Reading a minibinder interface, side chain by side chain

How does a small helical protein grip a surface where oily and charged groups lie side by side? That is the problem posed by this site on an SRPBCC domain-containing protein from Bacteroidota. Covering its aromatic rings and methionines can pay, but any arginine or glutamate covered along with them needs a partner to replace the water it loses.

The target sequence is: MKKTLGLLTSALLVFSSCNNKTDKQQNQQEKMRTLKIVRSFDVEPEKVFGAFTNPDDMIVWWTPDTKFDIDLRVGGQYSITRKEGETTYVMSGKYLEVEQPRKLKYTCAMLDFSPIIDTLSVEIQPDGKGGSRLTFIQEGEGINEELKQLPEGTISEREKGWNLGFDLMAQSWKKMEN

The starting binder, 67 residues in three helices, is: MSKAHRRELAKELAKKYPKKDVEKELKKVKRQIARAEARGDGPYSNQLLNALRQKRDTLKVTLEFMQ

Backbone model:
Amino acid sequence: MKKTLGLLTSALLVFSSCNNKTDKQQNQQEKMRTLKIVRSFDVEPEKVFGAFTNPDDMIVWWTPDTKFDIDLRVGGQYSITRKEGETTYVMSGKYLEVEQPRKLKYTCAMLDFSPIIDTLSVEIQPDGKGGSRLTFIQEGEGINEELKQLPEGTISEREKGWNLGFDLMAQSWKKMEN
Amino acid sequence: MSKAHRRELAKELAKKYPKKDVEKELKKVKRQIARAEARGDGPYSNQLLNALRQKRDTLKVTLEFMQ
């Protein structure tokens, strides 16, 4: 099984194509759970947008040895790569909407392990006092399946993980004041 | 992943690979999960854990078709 990961990935990709069934069959006929996080930051929207799109700012809230390959345009692809010992882990997708500094929409998947593709939405509004309000949404089959396993109102591990990243962003901007 | 979707993928894998190889891959994925859980990282680790758990569950169902 020297090609186990590759062949399992290939079989997963075949079923990923089947996951893109007709919109009518998958459209809103089932109760879909989504993740929504709202955060306030004391920096302008362009700083928040950069933390999602500029590798020099992204590294602040991802692990220190993470590599970012970013083609920031509609239809552009990105990858976020972390090496852990001999194993390489890749999160990847493509940009669906890019409206700097207010809006970013993109897909995310770890295709070496799962054919599931979710969509991430980033909306950033000025707060009227020099800061920003972030609305972050994850939607799709992956997050729906994760949340359906939990009682409604439970703070998921996924939400905790994203919020840890957002806390790291906020901390990075507060250190600049001193 | 839906139960039906996982079952269809597992049937495909069961046709392509020997049982021994599926068992080896399942052990590897279980170790990867344990490492990721022990580190407790932020958004990267939670995305990774979800993907690894999906793979684990699919391999478990694959082995069920091989018994």
């Amino acid at each position: 099984m020297k090609k186990t990961l590759g062949l399992l990935t290939s079989a997963l990709l075949v079923f990923s194509s089947c996951n893109n069934k007709t919109d009518k069959q998958q459209n809103q006929q089932e109760k879909m759970r989504t993740l929504k996080i709202v955060r306030s930051f004391d920096v302008e929207p362009e700083k928040v947008f950069g933390a999602f799109t500029n590798p020099d700012d992204m590294i602040v809230w991802w692990t220190p040895d993470t590599k970012f390959d970013i083609d920031l345009r509609v239809g552009g692809q990105y990858s976020i790569t972390r090496k852990e010992g001999e194993t390489t882990y890749v999160m990847s997708g493509k940009y669906l909407e890019v409206e700097q500094p207010r809006k970013l929409k993109y897909t995310c998947a770890m295709l070496d392990f799962s054919p599931i593709i979710d969509t991430l939405s980033v909306e950033i509004q000025p707060d009227g006092k020099g800061g920003s309000r972030l609305t972050f949404i994850q939607e799709g089959e992956g997050i729906n399946e994760e949340l359906k396993q939990l009682p409604e109102g439970t703070i998921s591990e996924r939400e905790k993980g994203w919020n840890l990243g957002f806390d790291l962003m906020a901390q990075s901007w507060k250190k600049m004041e001193n | 992943m839906s139960k039906a979707h996982r079952r269809e993928l597992a049937k495909e894998l069961a046709k392509k690979y020997p049982k021994k190889d599926v068992e080896k891959e399942l052990k590897k994925v279980k170790r990867q999960i344990a490492r990721a859980e022990a580190r407790g990282d932020g958004p990267y680790s939670n995305q990774l854990l979800n993907a690894l758990r999906q793979k684990r569950d699919t391999l478990k169902v694959t082995l069920e078709f091989m018994q």

All structures and effects on binding here come from computation, and none has been measured. Each variant is compared with the parent sequence, meaning the best design up to that point.

What happens with R35K and L59A, when neither Arg35 in binder helix 2 nor Leu59 in helix 3 keeps steady contact with the target? The pair is predicted to impair binding, and no reliable bound arrangement emerges. The contacts do not explain this, and the effects of the two swaps cannot be separated.

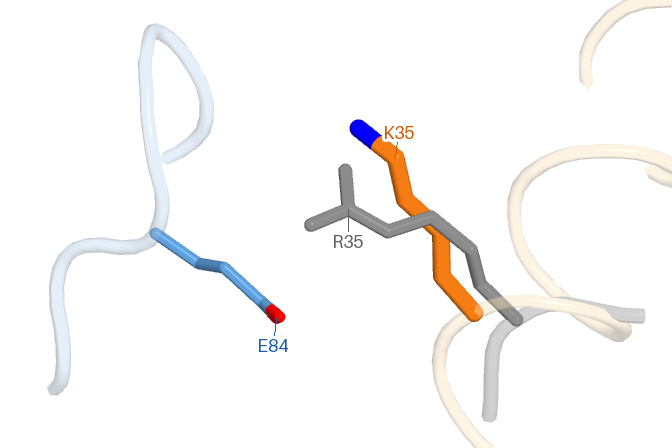
R35K near target Glu84, with the old side chain gray, the new one orange and target residues blue. Here and below, any dashes link polar atoms that lie close in one sampled model; the description keeps to bonds found in a majority of the models.

Asn46, in binder helix 3, hydrogen bonds to the backbone of target Glu157 and lies against Arg158. What does N46Y do? Predicted binding is essentially unchanged, so the parent sequence stays. The tyrosine rests on target Glu157 and Gly161, perhaps trading hydrogen bonding for packing of similar worth.

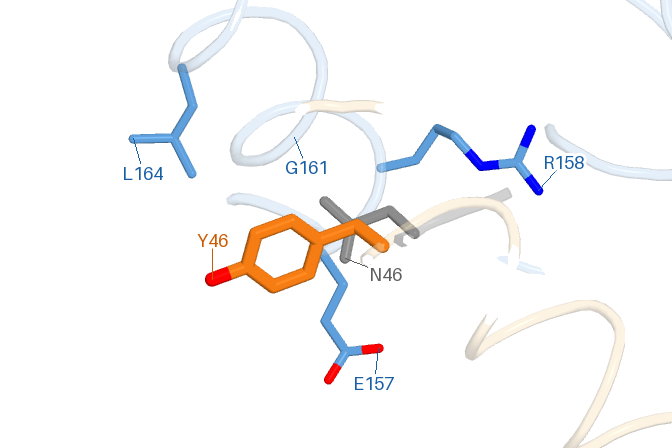
N46Y with target Glu157, Arg158, Gly161 and Leu164.

Gln32 in binder helix 2 only grazes target Thr87, Tyr89 and Phe113. How does Q32F fare? It reduces predicted binding and leaves the binder's placement uncertain. Nearby aromatic rings are apparently not reason enough to add another, though such light contacts reveal no clear cause.

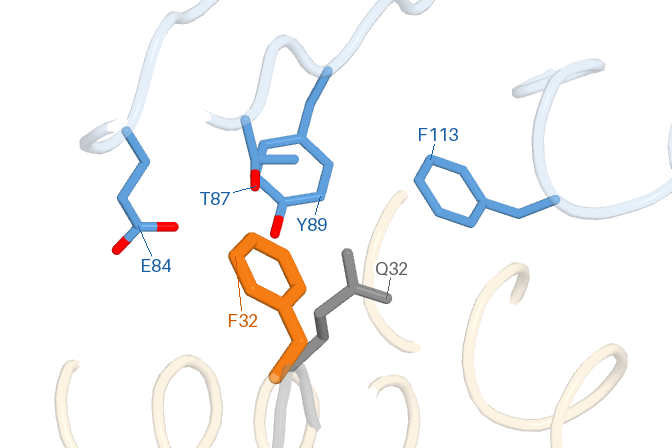
Q32F, overlaid on the parent's pose, with target Thr87, Tyr89 and Phe113.

What about A51Q, where the binder's helix 3 alanine sits against target Met110 and Phe113? Predicted binding is reduced, and the complex cannot be modelled with confidence. A longer, polar side chain may be a poor match for these nonpolar neighbors.

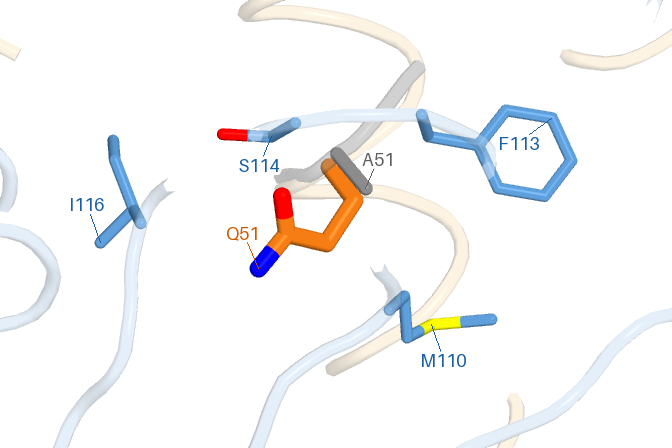
A51Q with target Met110, Phe113, Ser114 and Ile116.

Over in binder helix 1, Leu9 meets target Leu12 and Phe15. What follows from L9E? The swap is predicted to impair binding. There is no dependable structure to inspect, but a likely cost is pulling a carboxylate out of water and setting it against hydrocarbon.

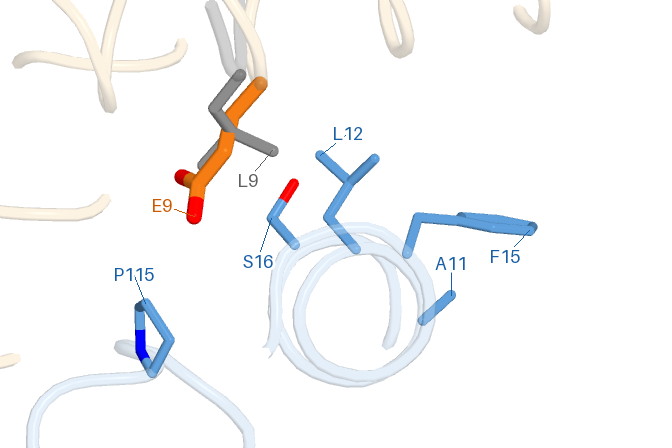
L9E with target Leu12, Phe15 and Pro115.

Gln47 in binder helix 3 touches target Met110 and hydrogen bonds to Arg158. Does Q47N, shorter by one methylene, make a difference? Predicted binding falls, with no trustworthy pose. Plausibly the shorter amide cannot reach its partner. The starting design is still the parent sequence.

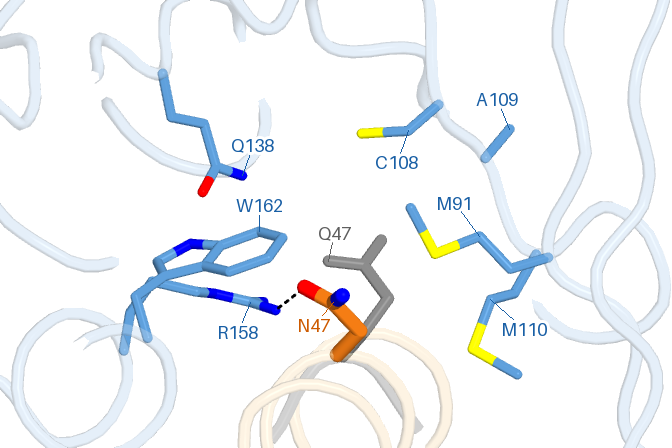
Q47N with target Met91, Met110, Gln138 and Arg158.

Tyr44 in binder helix 3 lies among target Trp62, Arg82 and Tyr89, and hydrogen bonds to the Tyr89 backbone. What does removing its hydroxyl with Y44F do? Predicted binding is greatly improved, and this variant becomes the parent sequence. The ring keeps those neighbors and adds target Ile80, Met91 and Met110, while binder Ser45 gains a hydrogen bond to target Arg82. The likely reading is a mostly hydrophobic pocket, which the ring fills more snugly once it has no hydroxyl to satisfy.

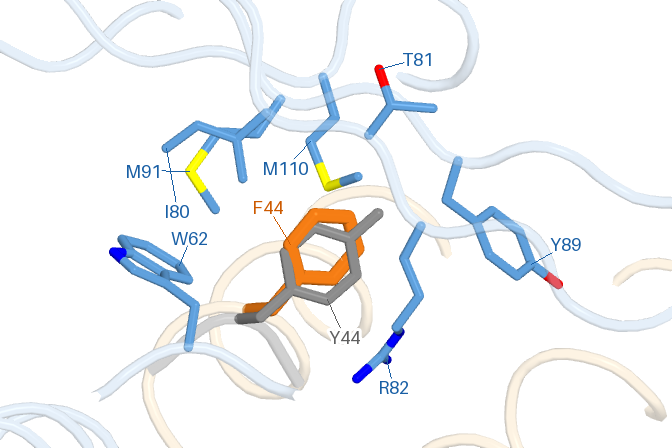
Y44F with target Trp62, Ile80, Arg82, Tyr89, Met91 and Met110.

Suppose F44W enlarges the ring in that pocket, while L52G removes a helix 3 side chain resting on target Phe113. What then? Predicted binding drops sharply. Trp44 reaches target Thr63 and hydrogen bonds to Thr66, but loses Met91 and Met110, and Gly52 hardly meets Phe113. The shifted ring, the lost leucine packing or glycine's tendency to loosen a helix could each be responsible.

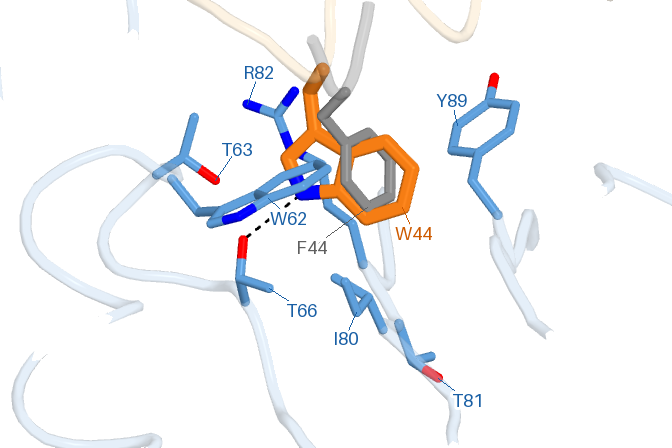
F44W with target Trp62, Thr63, Thr66, Ile80 and Tyr89.

Binder Leu48, one turn along from Phe44, contacts target Tyr89 and Met110. How does L48F compare? It is predicted to impair binding severely, and no convincing complex forms in the calculation. Both side chains are hydrophobic, so the trouble is probably the size and shape of the rigid ring.

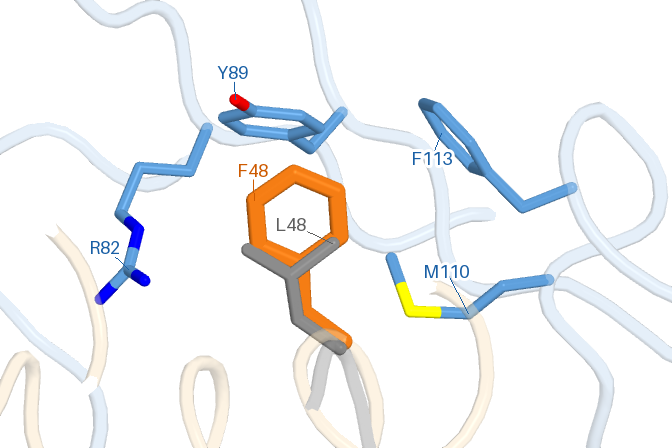
L48F, overlaid on the parent's pose, with target Tyr89, Met110 and Phe113.

Binder Asn46 now leans on target Arg158, with a hydrogen bond from its own backbone, and binder Leu52 on target Phe113. What do N46S and L52M do together? They are predicted to improve binding, and both enter the parent sequence. Ser46 stays against Arg158 without that bond, and Met52 spans target Tyr89 as well as Phe113. Elsewhere, binder Arg6 gains a salt bridge to target Glu145. Methionine's flexible reach may help, but neither swap can claim the gain alone.

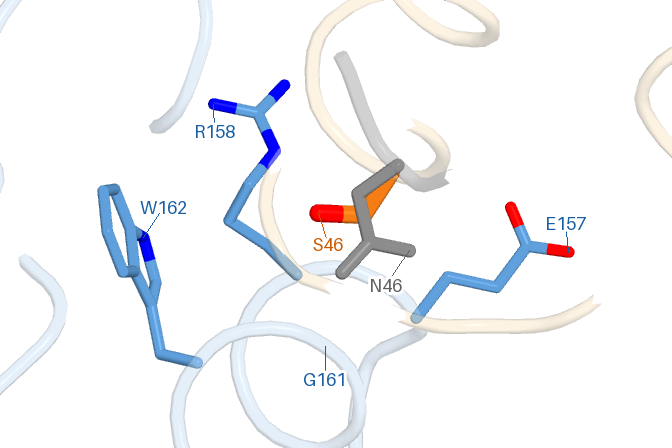
N46S with target Glu157, Arg158, Gly161 and Trp162.

With binder Ser46 against target Arg158, what would you expect of S46E? Predicted binding is much reduced. The glutamate does contact Arg158, but it also comes close to target Glu157, and the Arg6 salt bridge is lost. Since a bulky tyrosine is tolerated here in the starting design, charge repulsion is a likelier cause than size.

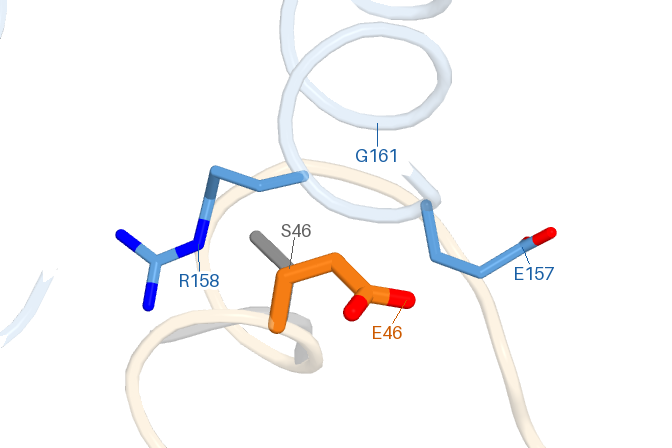
S46E with target Glu157, Arg158 and Gly161.

Next door, binder Ser45 hydrogen bonds to target Arg82. Does S45N matter? Predicted binding stays about level, and serine is kept. The asparagine only brushes Arg82, which suggests that this hydrogen bond contributes little overall.

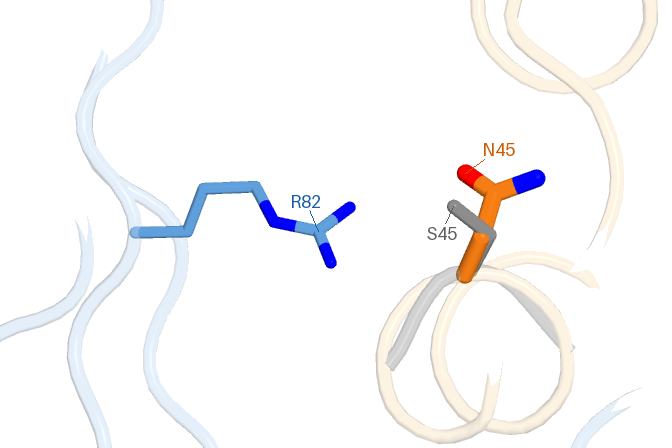
S45N with target Arg82.

Gly42, in the binder loop before helix 3, skims target Gly161 and Leu164, while binder Lys55 lies on target Phe113. What comes of G42Y with K55V? The result is a large loss of predicted binding, with the pose unresolved. The turn may need glycine's small size and flexibility, or valine may lack lysine's reach and suit the helix less well.

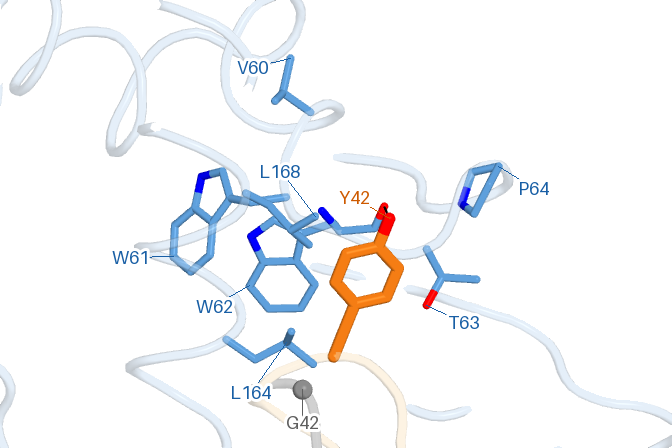
G42Y with target Trp61, Trp62, Pro64 and Leu164.

Tyr17, in the loop after binder helix 1, touches target Leu7, Leu8 and Ala11 and hydrogen bonds to the backbones of both leucines. What does Y17W change? Predicted binding hardly moves, and the swap is not kept. Yet the tryptophan holds no steady contact with the target, so this edge of the interface may bear little load.

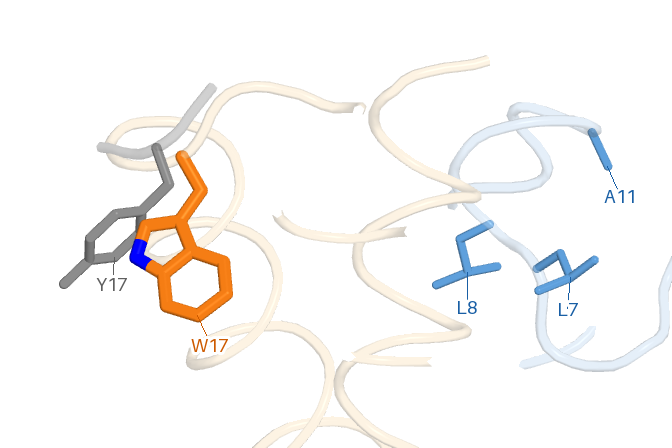
Y17W with target Leu7, Leu8 and Ala11.

Arg39 in binder helix 2 forms a salt bridge with target Glu84 but sits near the like charge of Arg82, and binder Phe44 fills its pocket. How do R39M and F44Y fare together? They are predicted to impair binding greatly. Met39 scarcely reaches Glu84, and Tyr44 gives up target Ile80, Val90, Met91 and Met110. The earlier Y44F result points to the hydroxyl, although the missing salt bridge may add to the loss.

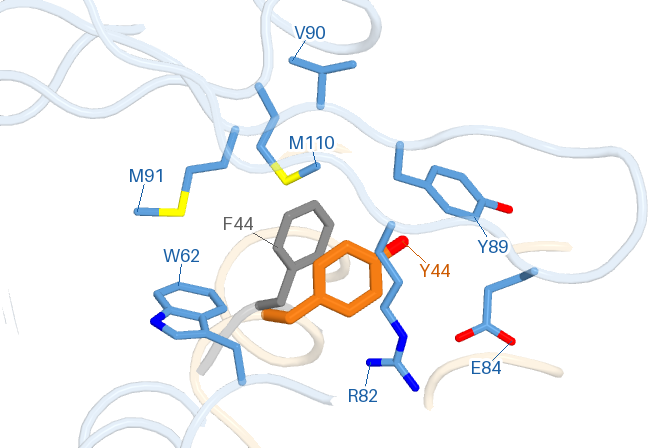
F44Y with target Trp62, Arg82, Tyr89, Val90, Met91 and Met110.

Return to binder Ala51, now resting on target Met110. What about A51Y? Predicted binding is reduced. The tyrosine contacts target Ala109 and Met110 and hydrogen bonds to the Cys108 backbone, but binder Gln47 loses its hold on Met110. Taken with A51Q, this suggests that a large side chain here crowds its neighbors.

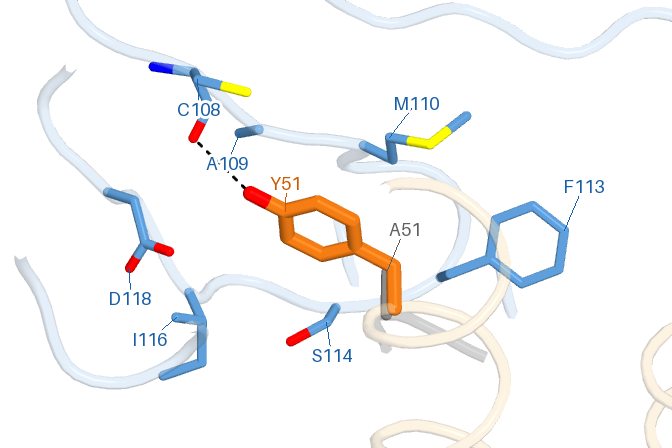
A51Y with target Cys108, Ala109, Met110 and Phe113.

Gln54 in binder helix 3 hydrogen bonds to target Ser114 and touches Ile116. What is the effect of the shorter, charged side chain in Q54D? Predicted binding is improved, and the swap joins the parent sequence. Asp54 keeps the Ser114 bond and lets go of Ile116. Binder His5 gains a hydrogen bond to target Glu141, while polar links to target Glu145 and Glu146 disappear. A carboxylate may accept the serine's hydrogen bond more strongly, but these mixed changes do not settle the cause.

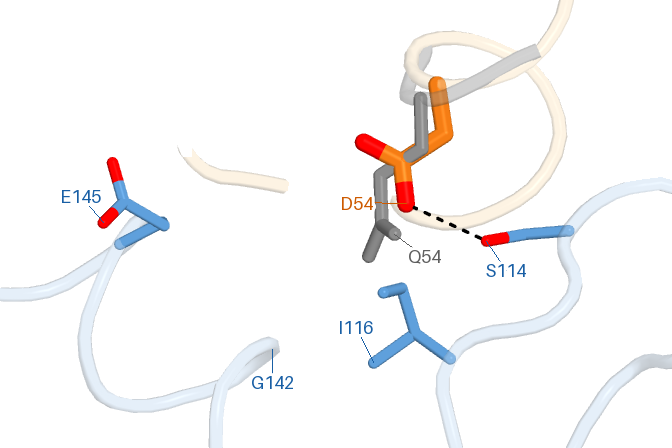
Q54D with target Ser114, Ile116, Gly142 and Glu145.

In binder helix 2, Asp21 lightly brushes target Thr4 and Leu5, and binder Glu25 rests on that leucine. What do D21K and E25W bring? Predicted binding is about the same, so the parent sequence stands. Neither new side chain stays in contact with the target, which fits positions at the rim that can face water.

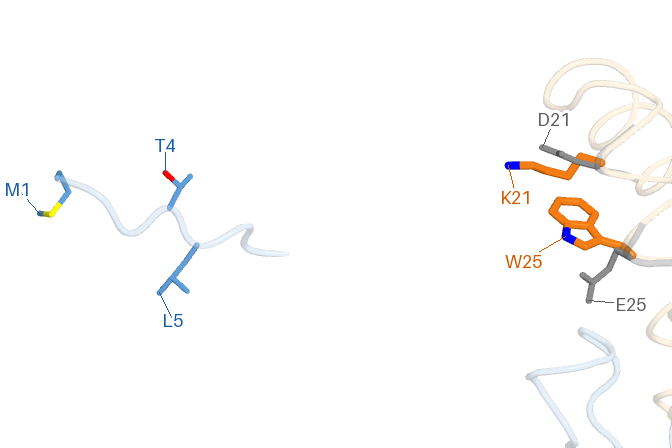
D21K and E25W with target Met1, Thr4 and Leu5.

The best design overall carries Y44F, N46S, L52M and Q54D. Its interface is modelled with confidence, and its predicted binding is far better than that of the start.

Its sequence is: MSKAHRRELAKELAKKYPKKDVEKELKKVKRQIARAEARGDGPFSSQLLNAMRDKRDTLKVTLEFMQ

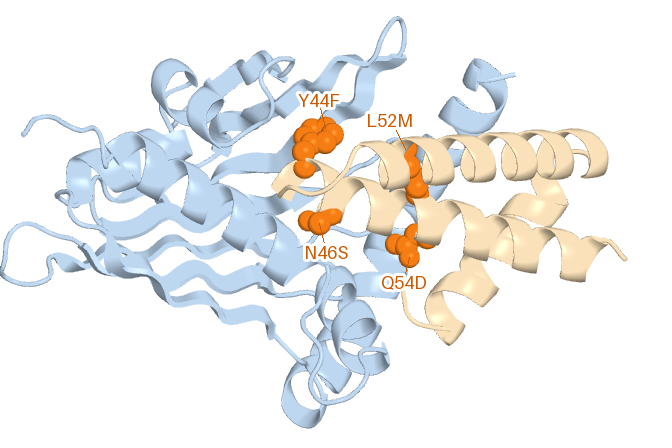
The final complex, with the target pale blue, the binder pale orange and side chains that differ from the start as orange spheres.

So what does this target want? The predictions favor an interface carried by binder helix 3, above all by phenylalanine at 44 in the pocket lined by target Trp62, Ile80, Tyr89, Met91 and Met110. Around it they favor glutamine at 47, long enough to reach target Arg158, leucine at 48 and a small alanine at 51, all against target Met110. Serine at 46 and methionine at 52 are favored as a pair, and aspartate at 54 suits target Ser114. In helix 1, leucine at 9 supplies a further nonpolar contact.

The predictions argue against a hydroxyl on the ring at binder position 44, negative charge at 9 or 46, a shorter amide at 47, phenylalanine at 32 or 48, and bulk at 51. They also disfavor F44W with L52G, G42Y with K55V, and R35K with L59A, each known only as a pair. In the core of this site, they tend to reward close nonpolar fit over extra size or an extra hydrogen bond.